# Editing a minibinder against a midge barrel protein

The target is an RlpA-like double-psi beta-barrel domain-containing protein from Chironomidae, the non-biting midges. The sequence may cover only one domain. The site takes in its hydrophobic N-terminal helix, the loop that follows, and a patch of strand and helix residues, mostly near its C-terminus.

Target sequence: MNSHQFYLAILCLVAASLINGDSLPKQLFKGDITYYYEWRGNYGSCALNKSLSDPYQVAALSRHWMKLPKNITNPNNHPLCEEQHCVKINGKRSSVVLKVSDTCYGCRPYDVDIADKIYPLLDDPRKGRIKMTWRFIDCKFLEN

Starting binder, 68 residues in four helices: SEVEFLLKKFKRLMKLMEMDPDLAKEFEKLKSSKPNATVDDGENMIFEYAKKTKDPKMKRKLMDVLLN

Co-folded model of the target and the binder:
Amino acid sequence: MNSHQFYLAILCLVAASLINGDSLPKQLFKGDITYYYEWRGNYGSCALNKSLSDPYQVAALSRHWMKLPKNITNPNNHPLCEEQHCVKINGKRSSVVLKVSDTCYGCRPYDVDIADKIYPLLDDPRKGRIKMTWRFIDCKFLEN
Amino acid sequence: SEVEFLLKKFKRLMKLMEMDPDLAKEFEKLKSSKPNATVDDGENMIFEYAKKTKDPKMKRKLMDVLLN
């Protein structure tokens, strides 16, 4: 293929994803990143069954994302609790990848709540509430 | 926007295909075998190619496309 053909093929690939869009949005969001003390993934609303290599490598999302679908009554069964669903958060110091594990009831739609032990990897916790960008990402791409 | 995010990501892939004819062949195989291939299919192709890549600089660039 020449450069025009590759570009057209990429446009088709993007269009196919938008047409078949029962998937999570593939874009950056911006929200406040906050943190919790004594937070572990196996105690969140997902009640994750598998040990994580780091039990603090988890995130709580707002009710905007974690509201239960009509046909689901057990929070553990929320689709975002499935093993492939991670978030990548971009801080000043570095980016981190965290498994979706919990619901943050006090969060605004695009806010993310994380472990206090993880937050310093992103930014200085003494600066107060900081807005950062983040997105959904497949956990398989993120081998710590 | 979602479109802008995805186009920016795959423009970086285009630059890598210009530098690596074998990567370009893998993308052509994907397109011919799956006419309705999605972004997820494209990312899976990049991931599998990156596992096989011997050049550490190319591997880093491929992982950057996936992660960013």

Nothing here is measured: the structures are computed, and every verdict on binding is inferred from them. Each mutant is made from the running best and compared with it, beginning with the starting binder. All edits are in the binder, and target residues are identified as such.

## Mutant 1

What do E18D, T38V and E43R do together? They are predicted to be very damaging, and the start remains the running best. The model cannot place this mutant reliably, so only the old contacts offer clues. T38 lies against target A16 and S17, and E43 against target F141. Removing a hydroxyl or reversing a charge could disturb either spot.

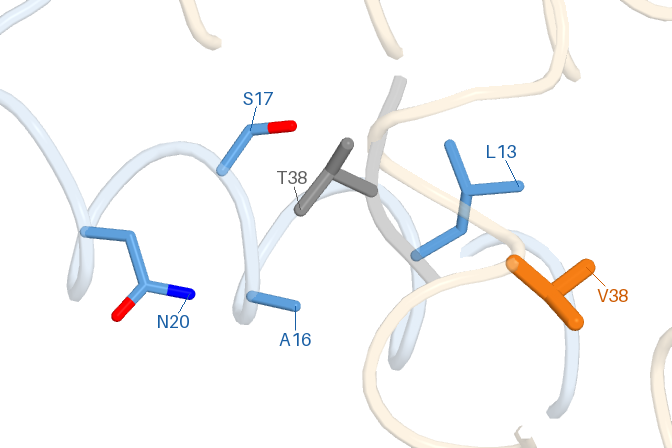
T38V (old side chain gray, new orange) is overlaid on the earlier pose beside target L13, A16, S17 and N20 (blue). The close-ups each come from a single predicted structure, whose polar contacts are dashed; the discussion ignores those that don't recur across predictions.

## Mutant 2

How do L7R, K9L, N36A and A37I fare? The model finds binding far less likely and gives no dependable pose, so they are dropped. K9L removes a positive charge near target R135, which looks helpful, but L7R puts a charge where leucine meets the hydrophobic target L11.

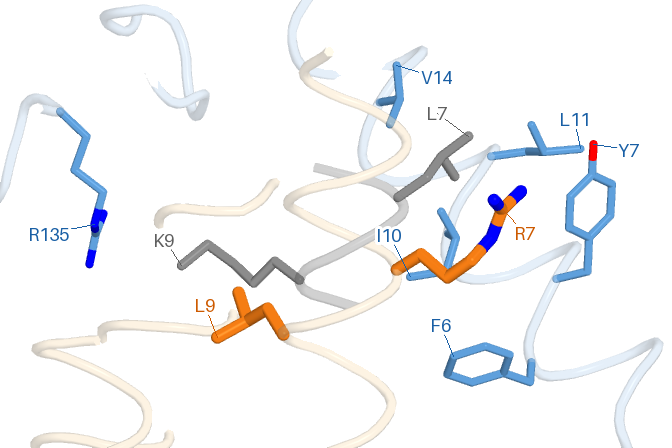
L7R and K9L are shown with target Y7, L11, V14 and R135.

## Mutant 3

What follows from K11M, L66Q and N68E? Predicted binding weakens sharply, and the edits are discarded. L66 ordinarily rests on target F141, and N68 hydrogen-bonds to target K88. Glutamine may suit the aromatic ring less well than leucine does, though the mutant's position is too uncertain to check.

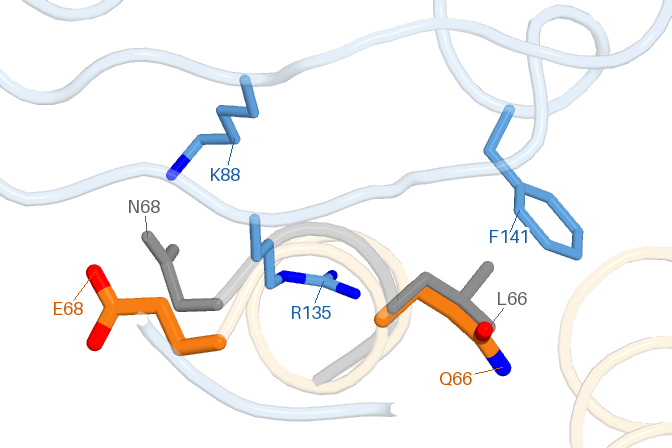
N68E and L66Q are overlaid on the earlier pose near target K88, R135 and F141.

## Mutant 4

What about E2R, L6F, T38A and F47Y? This set is predicted to be highly damaging and is left behind, with no reliable pose. In the running best, E2 hydrogen-bonds to the backbone of target K26, while L6 fits against target V14 and K26. Arginine could be repelled by that lysine, and phenylalanine could crowd it.

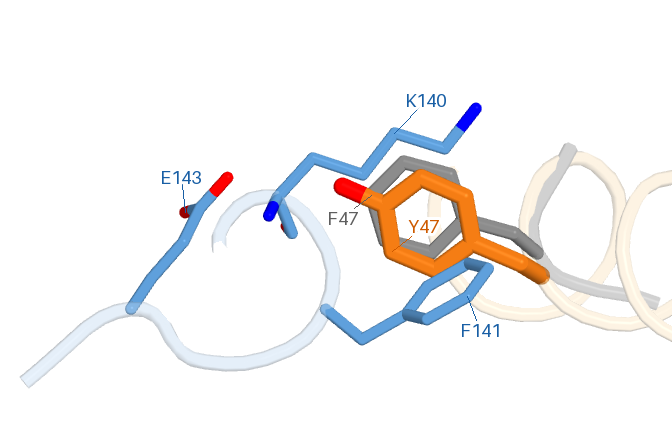
F47Y is overlaid on the earlier pose near target K140, F141 and E143.

## Mutant 5

How does the binder respond to F5R, E28K, K31A and N68Y? It becomes much less likely to bind, by the model, and the running best stands. No trustworthy arrangement emerges. F5 spans target K26, Q27, L28 and R135, so arginine would bring a positive charge between two others. E28K also replaces the residue that hydrogen-bonds to the backbone of target M1.

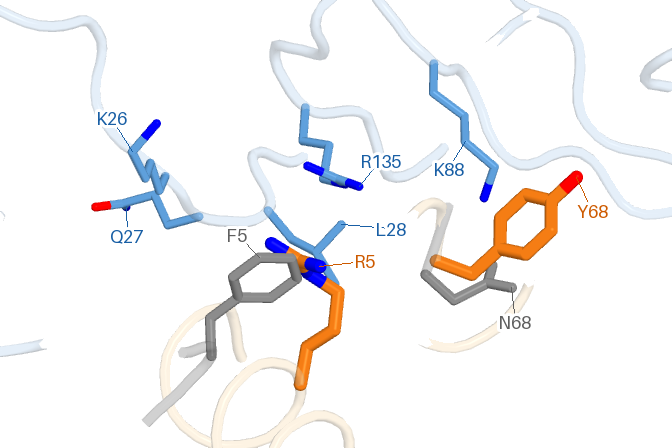
N68Y and F5R are overlaid on the earlier pose near target K26, L28, K88 and R135.

## Mutant 6

What is the effect of F27K, E43A and L67F? They are predicted to weaken binding greatly and are not kept. The ring of F27, in helix 2, covers target F6, A9 and L13. A charged lysine plausibly suits this oily surface poorly, but the model offers no firm pose to confirm it.

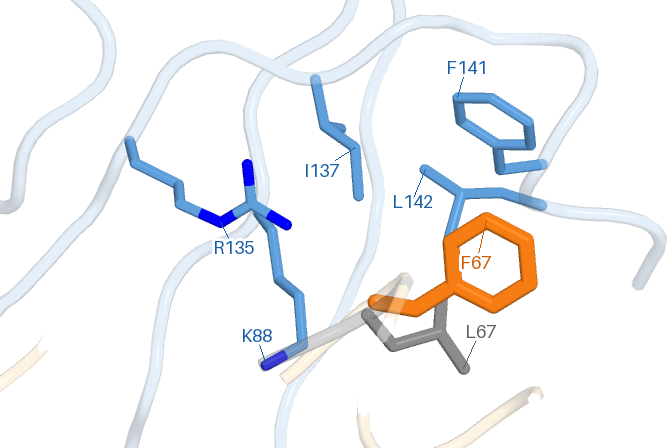
L67F is overlaid on the earlier pose near target K88, R135, I137 and F141.

## Mutant 7

Where do S1T, A24P, E28A and A37K lead? The combination is predicted to be damaging and is set aside. Position 24 loses target F6, and position 28 loses target M1 and F6. Binder F10, M14 and F27 also give up contacts along the target helix. Proline may distort helix 2, while alanine cannot make glutamate's side-chain hydrogen bond.

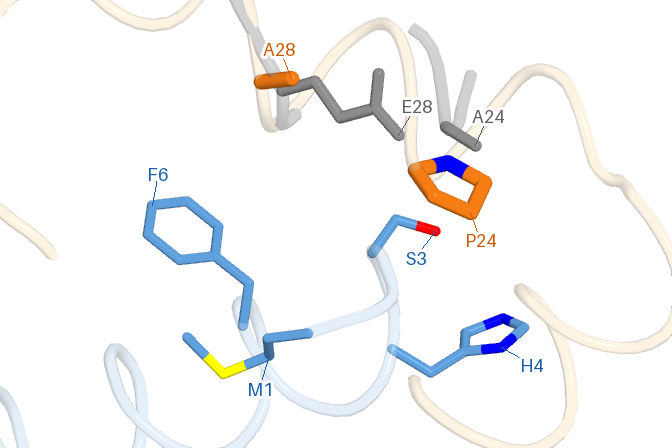
E28A and A24P are shown with target M1, S3, H4 and F6.

## Mutant 8

What happens with L6F, F10W and F27Y? Modelled binding falls steeply, so the running best is unchanged. All three enlarge side chains facing the target helix, around its I10, L13 and V14. Their combined bulk may be too much, but with the pose unresolved, none can be singled out.

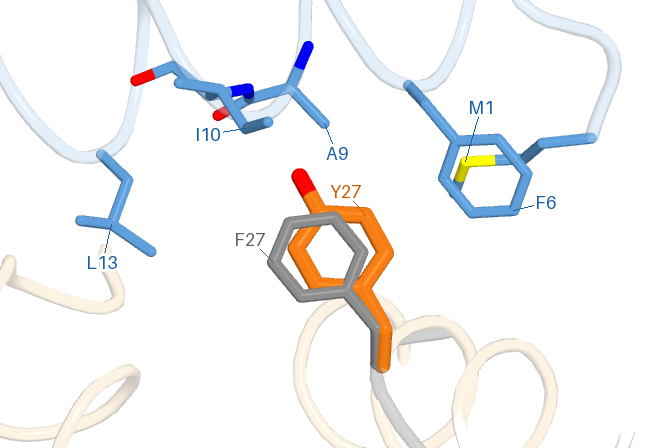
F27Y is overlaid on the earlier pose near target F6, A9, I10 and L13.

## Mutant 9

How do L6Y, E28W and L67Y compare? By the model, this mutant is less likely to bind, and it goes no further. Y67 reaches target V97 and L142, and W28 meets target Q5, F6 and A9. However, the hydrogen bonds to target M1 and from position 67 to target K88 disappear, and position 6 loses target V14. New contacts from large rings apparently need not repay what they displace.

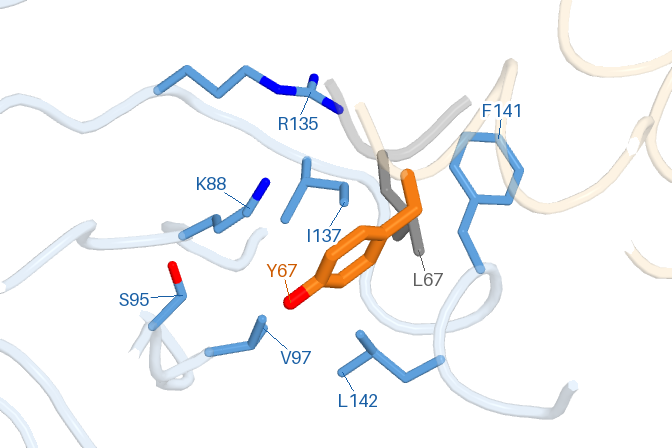
L67Y is shown with target K88, V97, R135 and L142.

## Mutant 10

What comes of E2Y, F27L, N36R and N68G? A large loss of binding is predicted, and the edits are rejected. The model settles on no clear pose. The set replaces E2, which bonds to target K26, removes the ring covering target F6, A9 and L13, and deletes the side chain beside target K88. Any of these could matter.

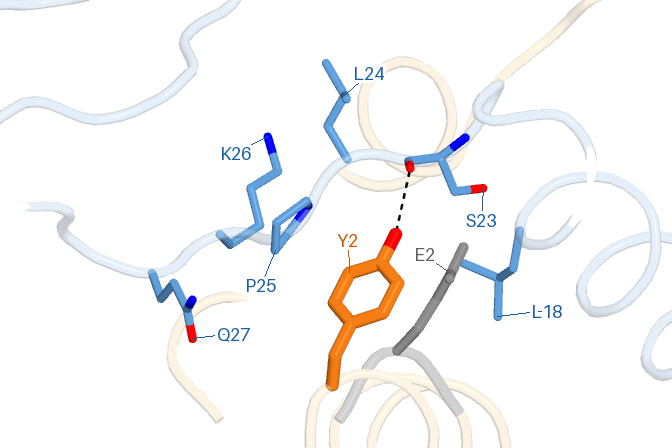
E2Y is shown with target L18, P25, K26 and Q27.

## Mutant 11

And F10S, M14D, A37S and N44E? They are predicted to be severely damaging and are abandoned, with no credible pose. F10 and M14 flank target I10 and also reach target L13 and Y7, respectively. Serine and aspartate offer little nonpolar surface, and burying aspartate's charge would probably be costly.

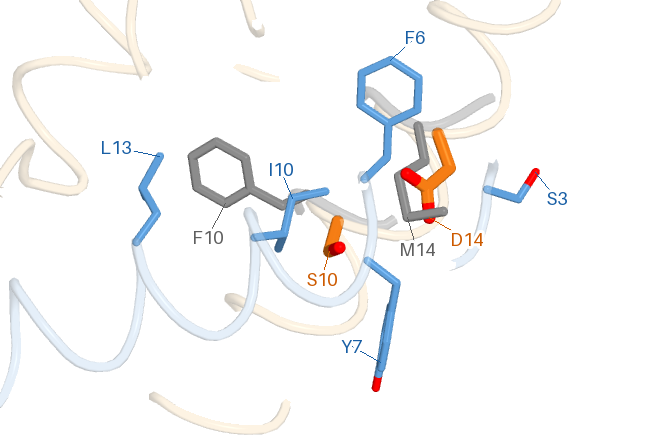
F10S and M14D are overlaid on the earlier pose near target F6, Y7, I10 and L13.

## Mutant 12

What do E28N, A37Y and F47K bring? Binding becomes far less likely, by the model, and the start stays in place. The new contacts cannot be read reliably. F47K removes an aromatic partner for target F141 and adds a positive charge near target K140, while E28N shortens the reach toward target M1.

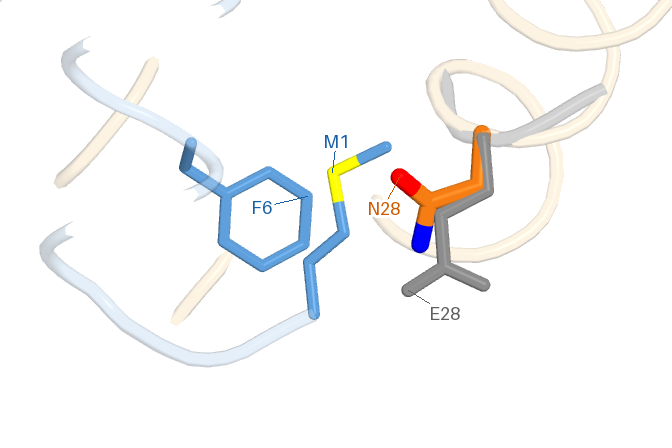
E28N is overlaid on the earlier pose near target M1 and F6.

## Mutant 13

How does the design do with A37L, N44S and L67F? The trio is predicted to weaken binding substantially and is dropped. S44 keeps the hydrogen bond to target K140, and F67 adds contact with target K88, I137 and F141. Meanwhile T38 loses target A16 and S17, and V39 loses target V14. A shifted binder loop may be responsible, though the contacts hardly explain so large a fall.

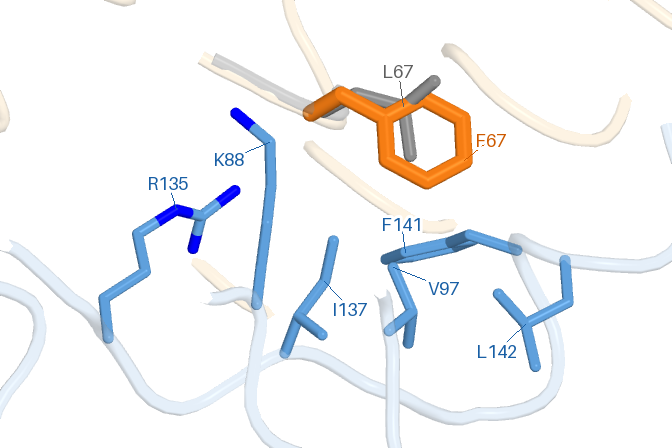
L67F is shown with target K88, R135, I137 and F141.

## Mutant 14

What results from V3A, M14L, V39S and L67I? They are predicted to be advantageous, and this mutant becomes the running best. A3 settles against target L18, L14 adds target F6 to its contacts, and I67 meets target K88 and I137, though its backbone bond to K88 goes. S39 gives up target L13 and V14 but keeps a backbone bond to target S17.

Nearby, L7 gains target V14, and D40 forms a backbone bond to target D22. Smaller side chains at 3 and 39 may let the binder sit closer, but no edit is tested alone.

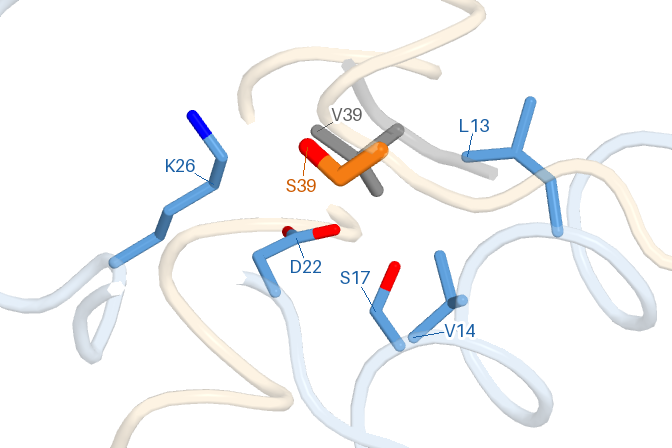
V39S is shown with target L13, V14, S17, D22 and K26.

## Mutant 15

What do K31M, S33A and F47Y change? The set is predicted to strengthen binding and is carried forward. Uncharged M31 extends from target A9 to L13, which should suit that hydrophobic face. A33 has no lasting target contact, and Y47 keeps phenylalanine's neighbors, target K140 and F141. F47Y also appears in mutant 4, so that result does not rule it out.

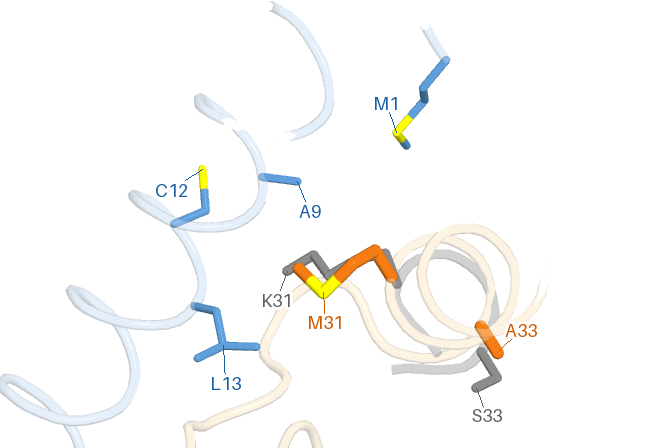
K31M and S33A are shown with target M1, A9, C12 and L13.

## Mutant 16

How do F10W, E26A and K54T turn out? This mutant is more likely to bind, by the model, and takes over as the running best. W10 presents a broader ring to the same target I10 and L13, and F27 regains target L13. Positions 26 and 54 stay clear of the target, so any effect is probably indirect. Unlike in mutant 8, tryptophan here comes without L6F and F27Y, and in a revised background.

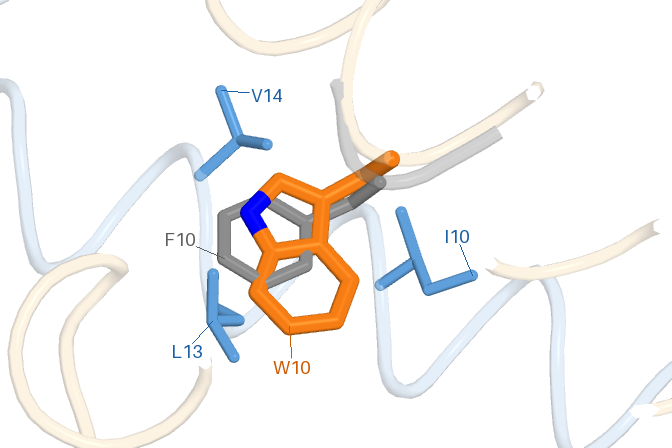
F10W is shown with target I10, L13 and V14.

## Mutant 17

What happens with N36I, A37M and T38R? They are predicted to be strongly damaging and are not adopted. M37 gains a firmer contact with target L13, but R38 loses threonine's contacts with target A16 and S17 and its hydrogen bond to target D22. D40 also lets go of target D22. A short polar side chain seems to fit this turn better than a long one.

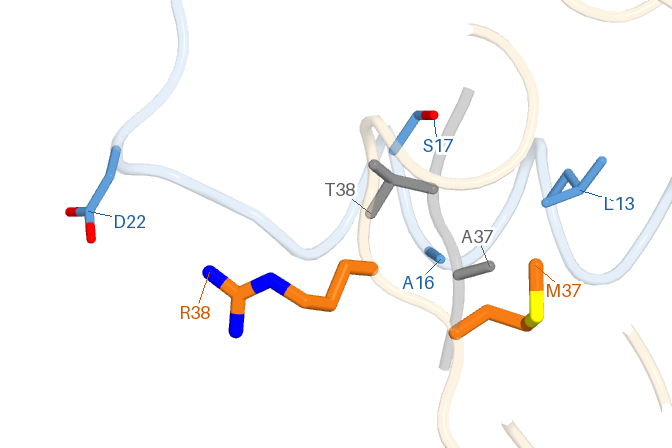
T38R and A37M are shown with target L13, A16, S17 and D22.

## Mutant 18

What is the outcome of E2M, M31N, G42R and E43P? The model makes binding much less likely and cannot seat the binder reliably, so the running best holds. The edits remove both E2's hydrogen bond and E43's salt bridge to target K26. Asparagine is also a polar substitute beside target A9 and L13, and proline may disrupt helix 3.

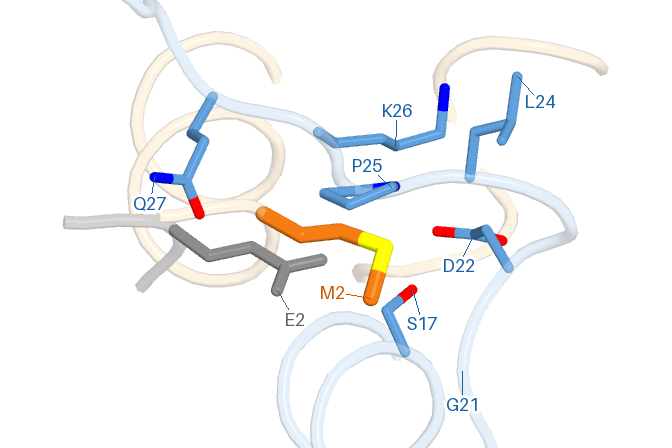
E2M is overlaid on the earlier pose near target D22, P25, K26 and Q27.

## Mutant 19

Where do A3E, L14T, F27Y and D40A leave the design? Predicted binding is far weaker, and they are discarded. T14 exchanges target I10 for F6. Y27 gains a hydrogen bond to the backbone of target A9 but loses target F6 and L13. A40 relieves a like-charge pairing with target D22, yet forfeits the salt bridge to target K26 and the bond to target S23. The losses appear to outweigh the gains.

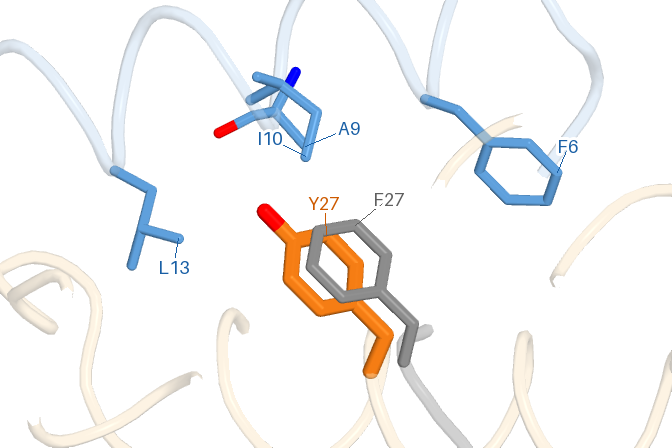
F27Y is shown with target F6, A9, I10 and L13.

## The final design

Mutant 16 is the overall best. It carries V3A, F10W, M14L, E26A, K31M, S33A, V39S, F47Y, K54T and L67I, and is predicted to bind far better than the start, with a confidently modelled interface.

Final sequence: SEAEFLLKKWKRLLKLMEMDPDLAKAFEKLMSAKPNATSDDGENMIYEYAKKTTDPKMKRKLMDVLIN

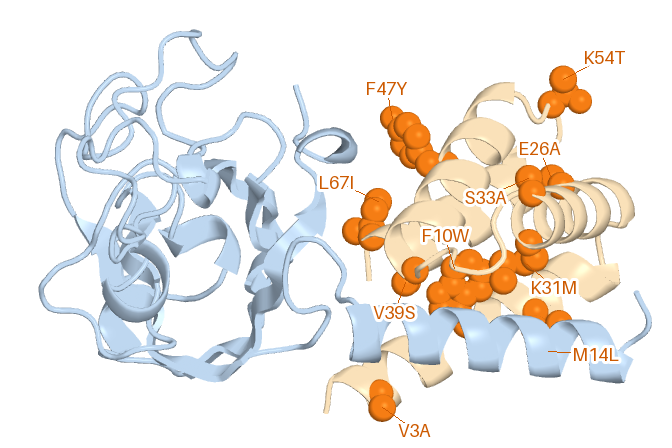
The final complex shows the target in pale blue, the binder in pale orange and the changed side chains as orange spheres.

## What this target wants

Because the edits come in groups, these preferences are inferences. The predictions favor hydrophobic cover along the target helix from F6 to L18. The binder supplies it with W10 and F27, the flexible M31, leucines at 6, 7 and 14, and small alanines at 3 and 24.

Around the target loop, they favor short polar T38 and S39, with acidic E2, D40 and E43 engaging target K26 and binder F5 lying alongside. Binder E28 holds the backbone of target M1. At target K88, R135, K140 and F141, the favored partners are an aromatic residue at 47, aliphatic L66 and I67, and a hydrogen-bonding N68.

The predictions argue against charges on the hydrophobic face, prolines within helices, loss of the acids near target K26, and replacing T38 or F27. They also disfavor sets that put aromatic rings at 6 or 67, even when those rings make new contacts.